Client: One residue stands out on this target, a GIN domain-containing protein from Sphingobacterium: a phenylalanine almost at the end of the chain, in a loop where an antibody might find a greasy, aromatic foothold. Here are the sequences.

Target: MKRILTIAFISFLYVAQAQERETRKITAPDGISSATSLRVDYIHSNRNEVIVEADNPEHLSLIETTVKNGTLYVQYKRNSSIRNARNNRVTVYSSKIPTRFSASSSSSIYTDETIKANKISVDVSSSAKISLKKLIADDQPFNELF

Starting antibody Fv, heavy then light: VH: QVQLVQSGAEVKKPGSSVKVSCKASGGSFRINVISWVRQAPGQGLEWMGWILLLFDMKNYAQKFQGRVIITADESSNTAYMELNSLKSEDTAVYYCAKTNSSRIIFDPDGFDFSLDIWGQGTMVTVSS VL: DIVLTQTPLSLPVSLGDQASISCRSSQSLLNSNGKNYLHWYLQKPGQSPKLLIYKTSNRYSGVPDRFSGSGSGTDFTLKISRVEAEDLGVYFCSQLDRRGRMTFGAGTKLELK

Computed backbone of the complex, before any changes:
């Protein structure tokens, strides 16, 4: 009597690898705007693209990543109902270092990249978070100007 | 509305230290500046220092450099001011105060802020 | 350090009077963007200070329009068009210098005659 166990094992492996991922090309933004509980990570790169990761295909299709007037918007589509999101996130690869950051509706933006600019704008509404670690203005670390 | 609630009054001996806490209710903690200002009895306001967590920035008044330590814990929305080597002239009401904005702009030619929200004050008495 | 000199230090008034408080800076507070970074606070008896006017002339939320601020460079004025009992207390001007260091004026006590 041959084992049915082998078929079940293969089926289990395919289910365990069902994390959805999509690469989308973008115009290099000079600002990033996040909303609707999404996590955004910025990485400096010669590529201009976003990698969207989602729990399932439905969540993936609901995540918008659009550049308008130099700002990349990362949010769920309007009138979406998202349930049990666990690992929905967007990684932004861009050759242009952003100088404008906006986060709202419990979303977050993180980067460890050095931001070098004369002027930085950061907007945060309640429950959202923006984490910027390194700022350089006029070739000096900004926290050393004080 | 955002509020700042400080720890209670303290009586200290000369040579000891005090650590005053300041808890912010709601609002964006990382992008707002938290300052410490004291007022000796019958006197004016004296700035001690400020902290801004967004870029790990701190600034201390020269008078207090080496004696004051200002810290903040984002997970509890609480800032702290520790003043060491206390003297009788350190008897004062200690205020925390912070900016109350959803936006901060860093411009080397124009960085400025006002103290929008004030805590209730903490009386620290140093008895000789 | 930038020194802020307030005059007068004490201003006795009757209710309904106009009041005028001066703050003079040892250095110009005029920024390259055309703004003057001078702020006003009111501390009522037994209370914490409260923001009244920011950036010379902007009333903070909830501040009545009888309060107005003006000035530029080194000379700044706070005016109260008609003093009410709730306006009594000590008024402080403040500034933040380009090194991020804050100073206050010595205060002006607005009190009844």
């Amino acid at each position: 009597m041959k084992r049915i166990l082998t078929i079940a094992f293969i089926s289990f492996l395919y289910v365990a690898q069902a994390q959805e991922r999509e690469t989308r090309k973008i115009t290099a933004p000079d600002g990033i705007s996040s909303a609707t509980s999404l996590r955004v990570d910025y990485i400096h790169s010669n590529r201009n693209e976003v990698i969207v990761e989602a729990d399932n295909p439905e969540h993936l299709s609901l995540i918008e990543t659009t550049v308008k007037n130099g700002t990349l918007y990362v949010q769920y589509k309007r009138n979406s109902s998202i349930r049990n999101a666990r690992n929905n996130r967007v990684t932004v690869y861009s050759s242009k270092i952003p100088t404008r950051f906006s986060a709202s509706s419990s979303s977050s933006i993180y980067t460890d990249e050095t931001i070098k600019a004369n002027k930085i704008s950061v907007d945060v509404s309640s429950s959202a978070k923006i984490s910027l670690k390194k700022l350089i203005a006029d070739d000096q670390p900004f926290n050393e100007l004080f | 509305q955002v509020q700042l609630v400080q720890s209670g009054a303290e009586v200290k001996k000369p040579g000891s230290s005090v650590k005053v806490s300041c808890k912010a209710s709601g609002g964006s903690f990382r992008i707002n500046v938290i300052s410490w200002v004291r007022q000796a009895p019958g006197q004016g306001l004296e700035w001690m220092g400020w902290i801004l967590l967004l870029f790990d920035m701190k600034n201390y008044a020269q008078k207090f450099q080496g004696r004051v330590i200002i810290t903040a814990d984002e997970s509890s929305n609480t800032a702290y001011m520790e003043l060491n080597s206390l003297k009788s002239e350190d008897t004062a009401v200690y205020y925390c105060a912070k900016t109350n904005s959803s936006r901060i702009i860093f411009d080397p030619d124009g960085f400025d802020f006002s103290l929008d929200i004030w805590g209730q004050g903490t009386m620290v008495t140093v008895s000789s | 350090d930038i020194v802020l000199t307030q005059t007068p230090l004490s201003l006795p008034v009757s209710l309904g009077d106009q009041a005028s408080i001066s703050c003079r800076s040892s250095q110009s507070l005029l920024n390259s963007n055309g703004k003057n970074y001078l702020h006003w606070y009111l501390q009522k008896p037994g209370q914490s200070p409260k923001l009244l006017i920011y950036k010379t002339s902007n009333r903070y939320s909830g501040v009545p329009d009888r309060f107005s601020g003006s000035g530029s460079g080194t000379d700044f004025t706070l005016k109260i068009s008609r003093v009410e009992a709730e306006d009594l207390g000590v008024y402080f001007c403040s500034q933040l210098d380009r090194r991020g260091r804050m100073t206050f004026g010595a205060g002006t006590k607005l009190e009844l005659k």

Consultant: That phenylalanine is F146, and F142 lies close by in sequence. The site also includes strand residues from K119 to V124 and around K129 and I130. Numbering runs sequentially along each chain. Everything discussed here, structures and effects alike, is a plausible but untested prediction from a structural model. The starting design has no reliable predicted placement on the target, so its own contacts can't be read.

Client: When you have a moment, how does the heavy R30Y design compare with the start in its affinity for the target?

Consultant: It is predicted to outperform it by a large margin, and becomes the running best. Position 30 is in CDR-H1. What R30 did is unknown, but Y30 rests against the target's V124 and K129, and its side chain hydrogen-bonds to the backbone of A128 and I130. Tyrosine probably suits this spot because it offers both an aromatic ring and a hydroxyl, without arginine's positive charge near K129.

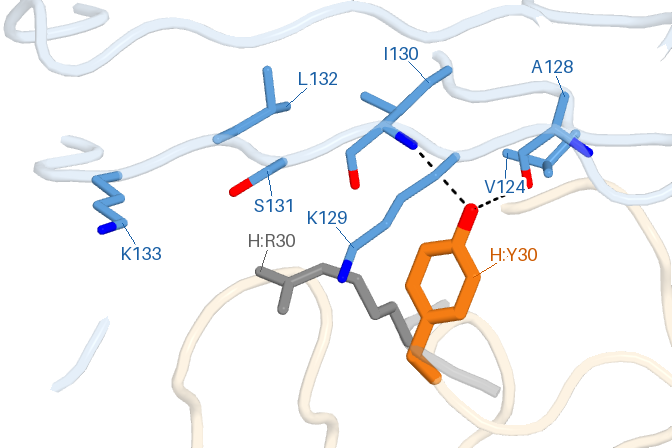
Heavy R30Y, with the old side chain in gray, the new one in orange and target residues including V124, A128, K129 and I130 in blue. In every panel, a dashed line is a polar contact in that particular model; the text counts only contacts that most of the models share.

Client: Heavy Y30G/L54I: good idea or bad idea for binding?

Consultant: Bad idea; predicted binding drops sharply, and the running best stays. Y30 has the contacts just described, while L54, in CDR-H2, lies against the target's V122. With both substitutions the model finds no dependable placement, so the new contacts are unknown. Glycine has no side chain to replace tyrosine's contacts, which may matter, but this pair can't separate the two effects.

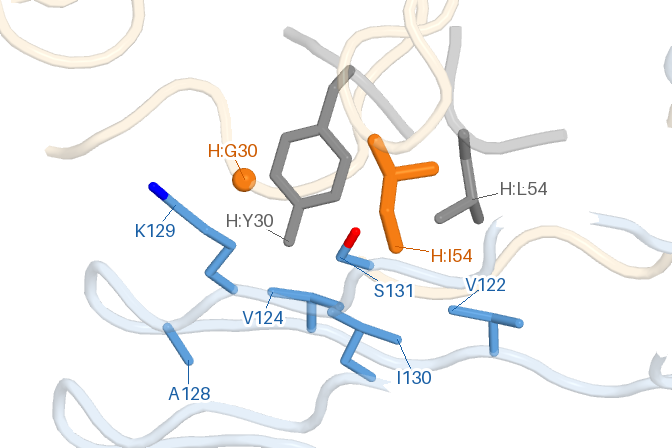
Heavy Y30G and L54I, drawn with target residues including V122, V124, A128, K129 and I130.

Client: If we swap in heavy M57W/I104H, does the binder hold onto the target any differently?

Consultant: Yes, it is expected to lose hold, and badly, so the running best is unchanged. M57, in CDR-H2, sits against the target's F142 and F146. I104, in CDR-H3, shares a backbone-to-backbone hydrogen bond with V122. Neither contact can be traced in the new design, whose placement is unreliable. Tryptophan may be too bulky where methionine fits, though the histidine could equally be at fault.

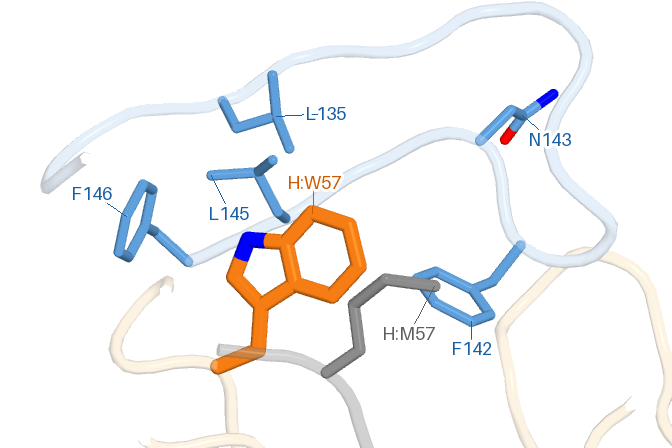
Heavy M57W, drawn with the target's L135, F142, N143, L145 and F146.

Client: True or false: heavy S102I makes the binder a weaker binder of the target.

Consultant: True, by prediction: it becomes much weaker, and the running best stays. S102 is in CDR-H3, where its backbone hydrogen-bonds with the backbone of the target's V124. The substituted design has no trustworthy placement. Isoleucine still has a backbone that could make such a bond, so the known contact doesn't explain the loss; the larger, greasy side chain may simply not suit the spot.

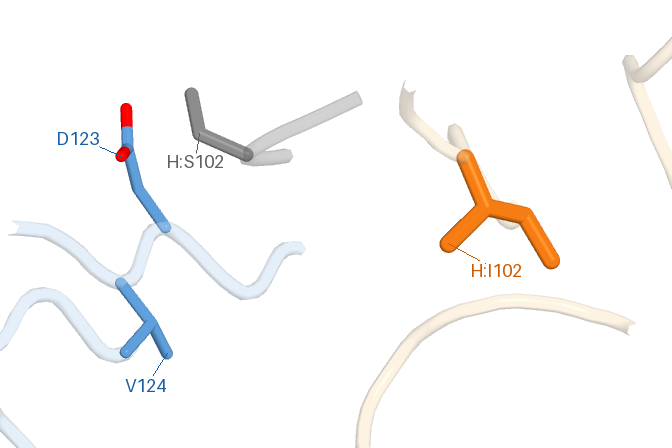
Heavy S102I, with the variant laid onto the earlier design's pose beside the target's D123 and V124.

Client: Would heavy R103K/P108V make the binder better?

Consultant: Probably, yes; the model favors it, and it becomes the running best. Both positions are in CDR-H3. R103 lies against the target's D123, and K103 does the same, keeping the positive charge beside an acid. P108 has only marginal contact with N118 and A137, whereas V108 gains a backbone-to-backbone hydrogen bond with N118 and rests against N118 and F142. Valine's backbone is freer to hydrogen-bond than proline's, which may help, but the gain belongs to the pair.

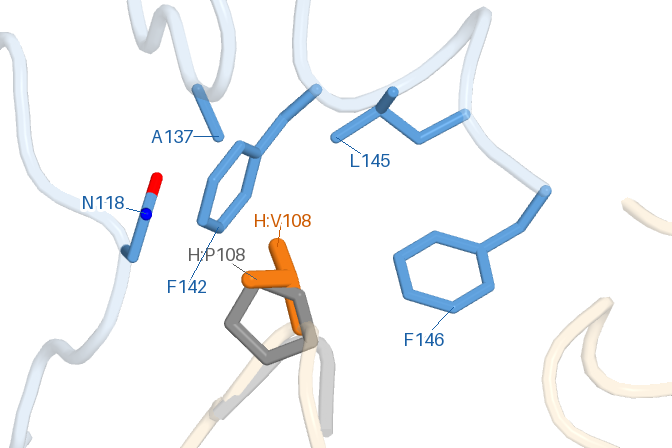
Heavy P108V, drawn with target residues including N118, A137, F142 and F146.

Client: How does heavy D107Q compare with the running best in its affinity for the target?

Consultant: It is predicted to fall short, so the running best stays. D107, also in CDR-H3, sits against the target's K119. Q107 has no lasting contact with the target. Glutamine is polar but uncharged, so the likely cost is the attraction between an acid and a lysine.

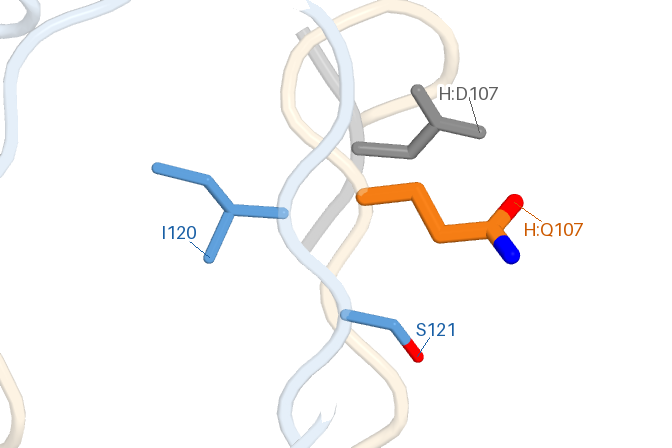
Heavy D107Q, with the old binder laid onto the new pose near the target's I120 and S121.

Client: Heavy S28F: good or bad for binding?

Consultant: Good idea; predicted affinity rises, and this design becomes the running best. S28, in CDR-H1, only grazes the target's V124. F28 lies firmly against V124 and S125. A large hydrophobic ring can cover more of the valine than a serine can, which is the probable source of the gain.

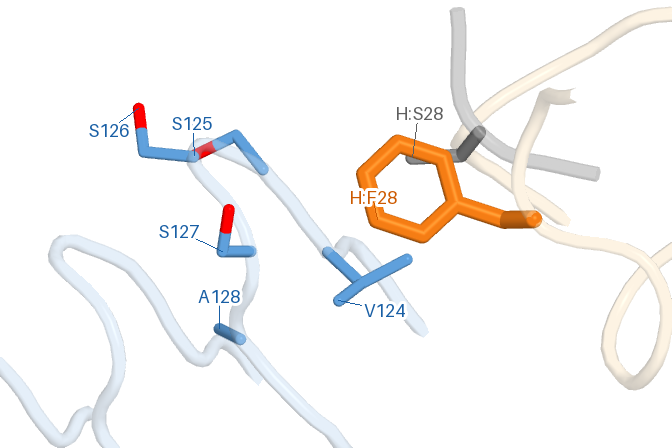
Heavy S28F, drawn with target residues including V124, S125 and S126.

Client: And if we swap in heavy K58R/D107L, does the binder's hold change?

Consultant: Yes, it is predicted to lose much of its hold; the running best is kept. K58, in CDR-H2, has slight contact with the target's F146, and R58 has none that lasts. L107 still touches K119, as D107 does. Elsewhere, S102 gains a hydrogen bond to D123, while F55 loses its contact with I120. Leucine keeps the touch but not the negative charge, a plausible reason for the drop, though K58R may contribute.

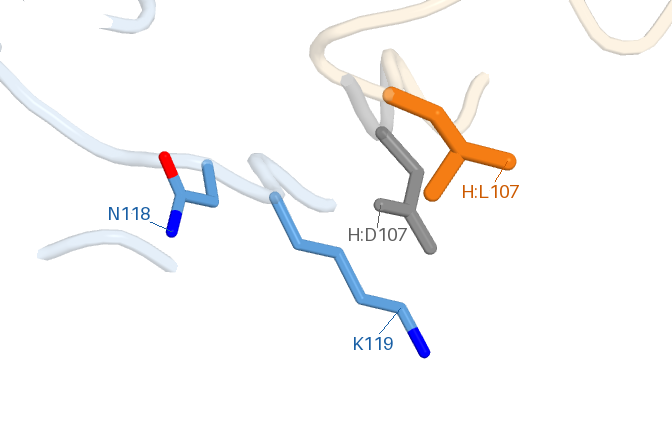
Heavy D107L, drawn with the target's N118 and K119.

Client: True or false: heavy M57T/K58V/V108S makes a weaker binder.

Consultant: True, as modelled: much weaker, and the running best stands. T57 still meets the target's F142 and F146, and adds N143. V58 loses K58's faint touch on F146. S108 keeps both the backbone hydrogen bond and the contact with N118. F55 again loses I120. These modest changes don't account for so large a drop. Replacing methionine with smaller, more polar threonine beside two phenylalanines may hurt, but no single substitution can be blamed.

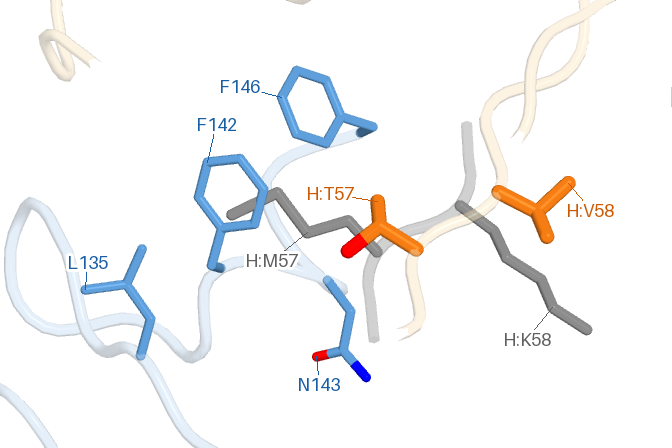
Heavy M57T and K58V, drawn with the target's L135, F142, N143 and F146.

Client: Would heavy S102V make the binder better?

Consultant: Probably not; it looks about the same, so it isn't carried forward. In the running best, S102 has its backbone bond with the target's V124, a side-chain hydrogen bond to V124's backbone, and contact with V124 itself. V102 keeps only the backbone-to-backbone bond. In exchange, F55 gains a backbone bond with L135, D56 touches K134 and F106 touches N118. Those gains may offset the loss of serine's hydroxyl.

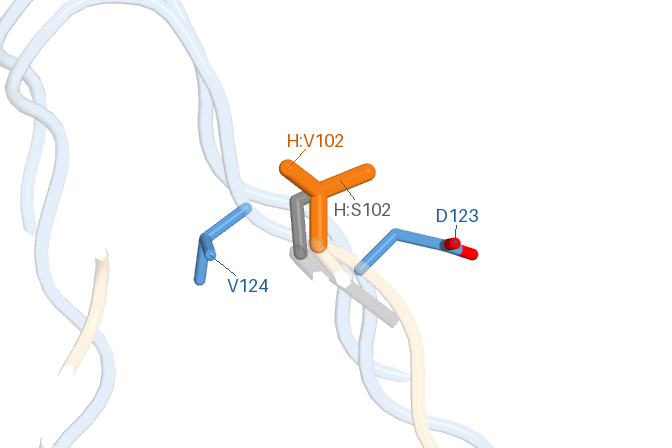
Heavy S102V, drawn with the target's D123 and V124.

Client: How does heavy Y30G/I104V/V108I compare with the running best?

Consultant: It is predicted to fall far short, and the running best remains. Y30 touches the target's K129 and hydrogen-bonds to I130's backbone; G30 merely grazes V124. V104 keeps I104's backbone bond with V122. I108 loses V108's backbone bond and contact with N118, and touches D138 instead. S102 gains a hydrogen bond to D123, but F28 loses V124 and F55 loses I120. The missing tyrosine side chain is a likely contributor, though the change at 108 could be another.

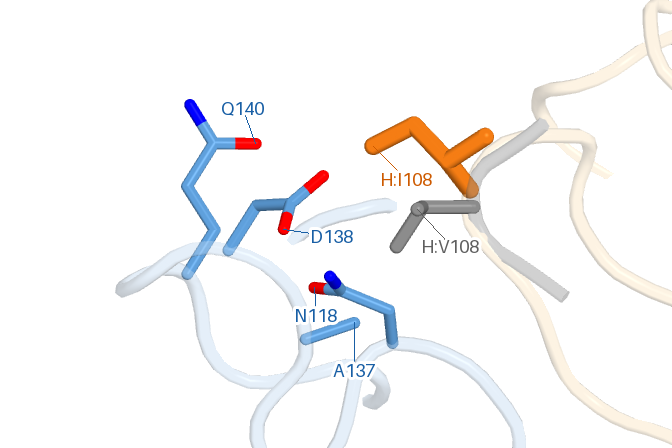
Heavy V108I, drawn with the target's N118, A137, D138 and Q140.

Client: Heavy F28H/M57V/F106T: good idea or bad?

Consultant: Bad idea; predicted binding falls steeply, and the running best stays. H28 still meets the target's V124 and S125, and V57 still meets F142 and F146, adding N143. F106, in CDR-H3, has a backbone bond with I120 and lies against L135 and F142. T106 keeps that bond, adds a side-chain hydrogen bond to I120's backbone, and holds F142 but loses L135. F111 gains F146, while F55 loses I120. Less hydrophobic surface at 106 may outweigh the added hydrogen bond, but the three changes can't be untangled.

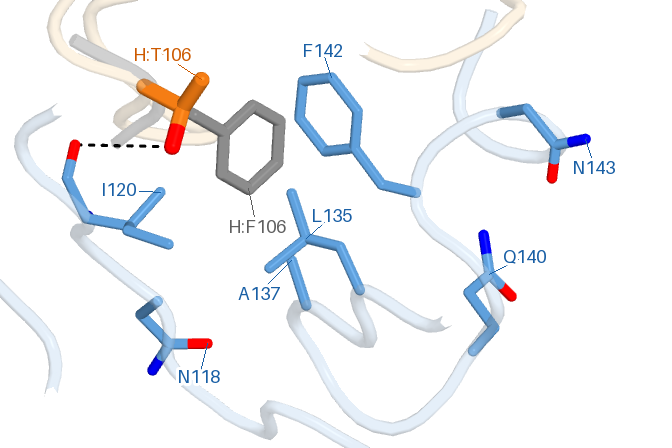
Heavy F106T, drawn with target residues including I120, L135, F142 and N143.

Client: Does heavy S102K/K103L change how the binder holds the target?

Consultant: Yes, it is expected to lose hold by a wide margin, so the running best is kept. S102 has its hydrogen bonds with V124, and K103 lies against the target's D123. The new design has no dependable placement, so the fate of these contacts is unknown. Leucine can't offer D123 a positive charge, a possible reason, but the lysine at 102 may also do harm.

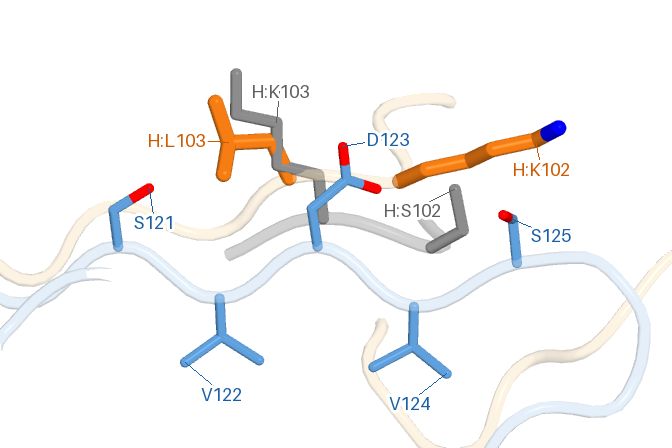
Heavy S102K and K103L, drawn with target residues including V122, D123 and V124.

Client: True or false: heavy D107I makes the binder weaker.

Consultant: True, by prediction, and by a lot; the running best stays. I107 remains against the target's K119, just as D107 does. Contact alone therefore seems insufficient. As the only substitution here, it points to the lost negative charge as the likely problem.

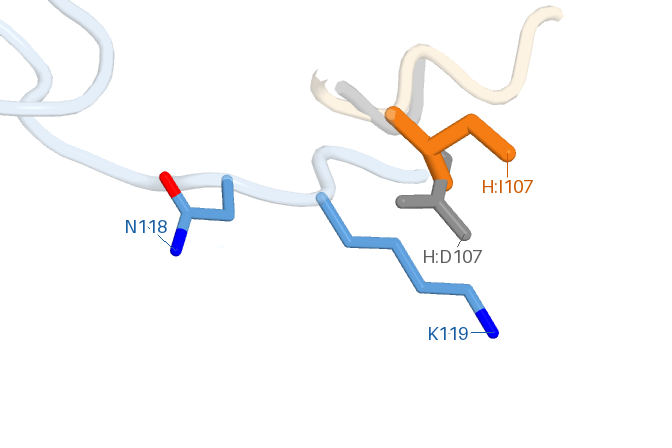
Heavy D107I, drawn with the target's N118 and K119.

Client: Would heavy L54I/I105T/D116E make the binder better?

Consultant: Probably, yes; it is predicted to improve, and becomes the running best. I54 lies against the target's V122 just as L54 does. I105, in CDR-H3, only grazes K119, I120 and S121, whereas T105 rests against K119 and hydrogen-bonds to S121. Position 116, also in CDR-H3, has no lasting contact before or after. I31 loses V122. Threonine's hydroxyl offers a plausible reason for the gain, but the three substitutions aren't tested apart.

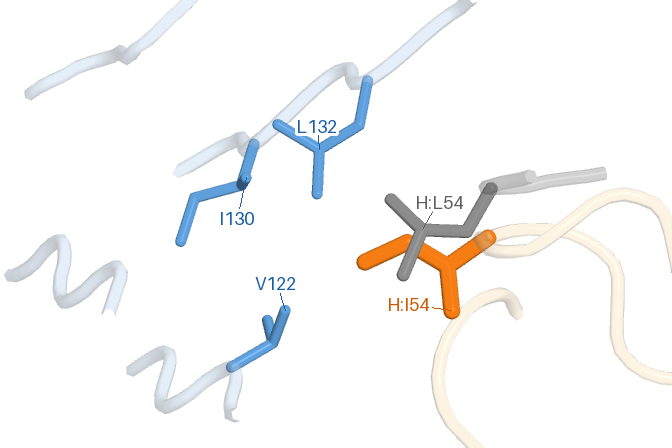
Heavy L54I, drawn with the target's V122, I130 and L132.

Client: How does heavy F55I/F106L with light G100R compare with the running best?

Consultant: It is predicted to fall far short, and isn't carried forward. F55, in CDR-H2, touches the target's I120, V122, L135 and F142; I55 keeps only the last two. L106 keeps the backbone bond with I120 and the contact with F142, but loses L145 and F146. Light R100, in CDR-L3, now lies against F146, which G100 only grazes. M57 gains N143, I104 gains V122 and V108 gains F142. Against that, Y30 loses its bond to A128, W50 loses F146 and D56 loses its hydrogen bond to N143. Losing two aromatic rings at a hydrophobic site is a likely cause, though the arginine may play a part.

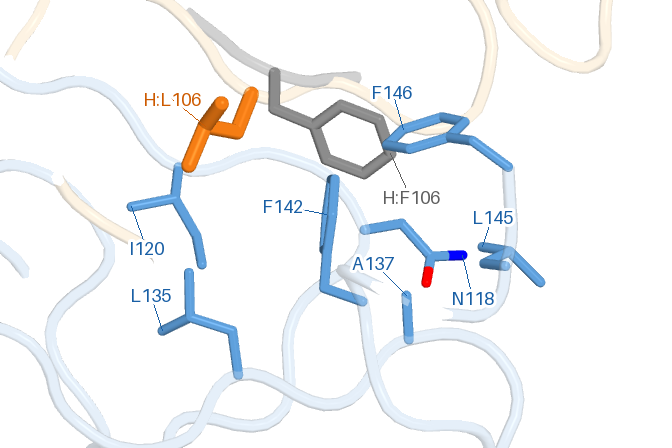
Heavy F106L, drawn with target residues including I120, L135, F142, L145 and F146.

Client: Which design is the overall best, then?

Consultant: The one carrying heavy S28F, R30Y, L54I, R103K, I105T, P108V and D116E. It is predicted to be far better than the start, with a confident modelled interface.

Final heavy and light chains: VH: QVQLVQSGAEVKKPGSSVKVSCKASGGFFYINVISWVRQAPGQGLEWMGWILLIFDMKNYAQKFQGRVIITADESSNTAYMELNSLKSEDTAVYYCAKTNSSKITFDVDGFDFSLEIWGQGTMVTVSS VL: DIVLTQTPLSLPVSLGDQASISCRSSQSLLNSNGKNYLHWYLQKPGQSPKLLIYKTSNRYSGVPDRFSGSGSGTDFTLKISRVEAEDLGVYFCSQLDRRGRMTFGAGTKLELK

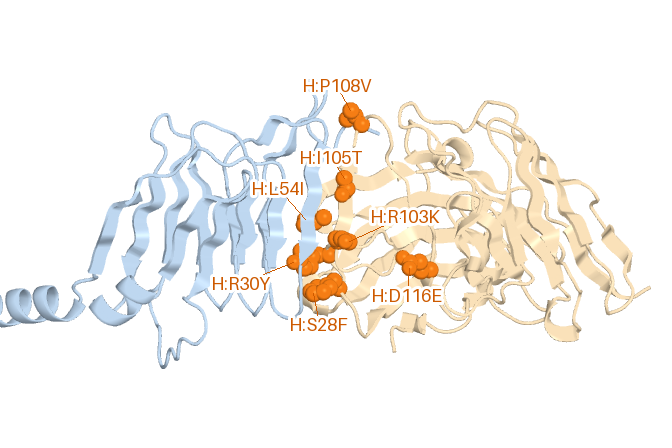
The whole final complex, with the target in pale blue, the binder in pale orange and the side chains that differ from the start as orange spheres.

Client: What does this target want from a binder?

Consultant: The predictions favor a heavy-chain interface; no light-chain residue is among the final contacts. In CDR-H1, they favor Y30 for K129 and the nearby backbone, and F28 over V124. In CDR-H2, they favor a hydrophobic surface: leucine or isoleucine at 54 against V122, F55 across I120, V122, L135 and F142, and M57 against F142 and F146. Tryptophan, threonine and valine at 57 all appear in losing designs, but never alone.

In CDR-H3, the backbone at 102, 104, 106 and 108 pairs with V124, V122, I120 and N118. S102 or V102 is tolerated, but isoleucine isn't. The clearest lesson is D107: glutamine, leucine and isoleucine all score as losses, so keep the acid facing K119. A positive charge at 103 suits D123, V108 suits N118, and T105 looks useful beside S121. F106 seems worth keeping for the hydrophobic patch.

So avoid glycine at 30, uncharged residues at 107 and, more tentatively, smaller replacements for the phenylalanines at 55 and 106.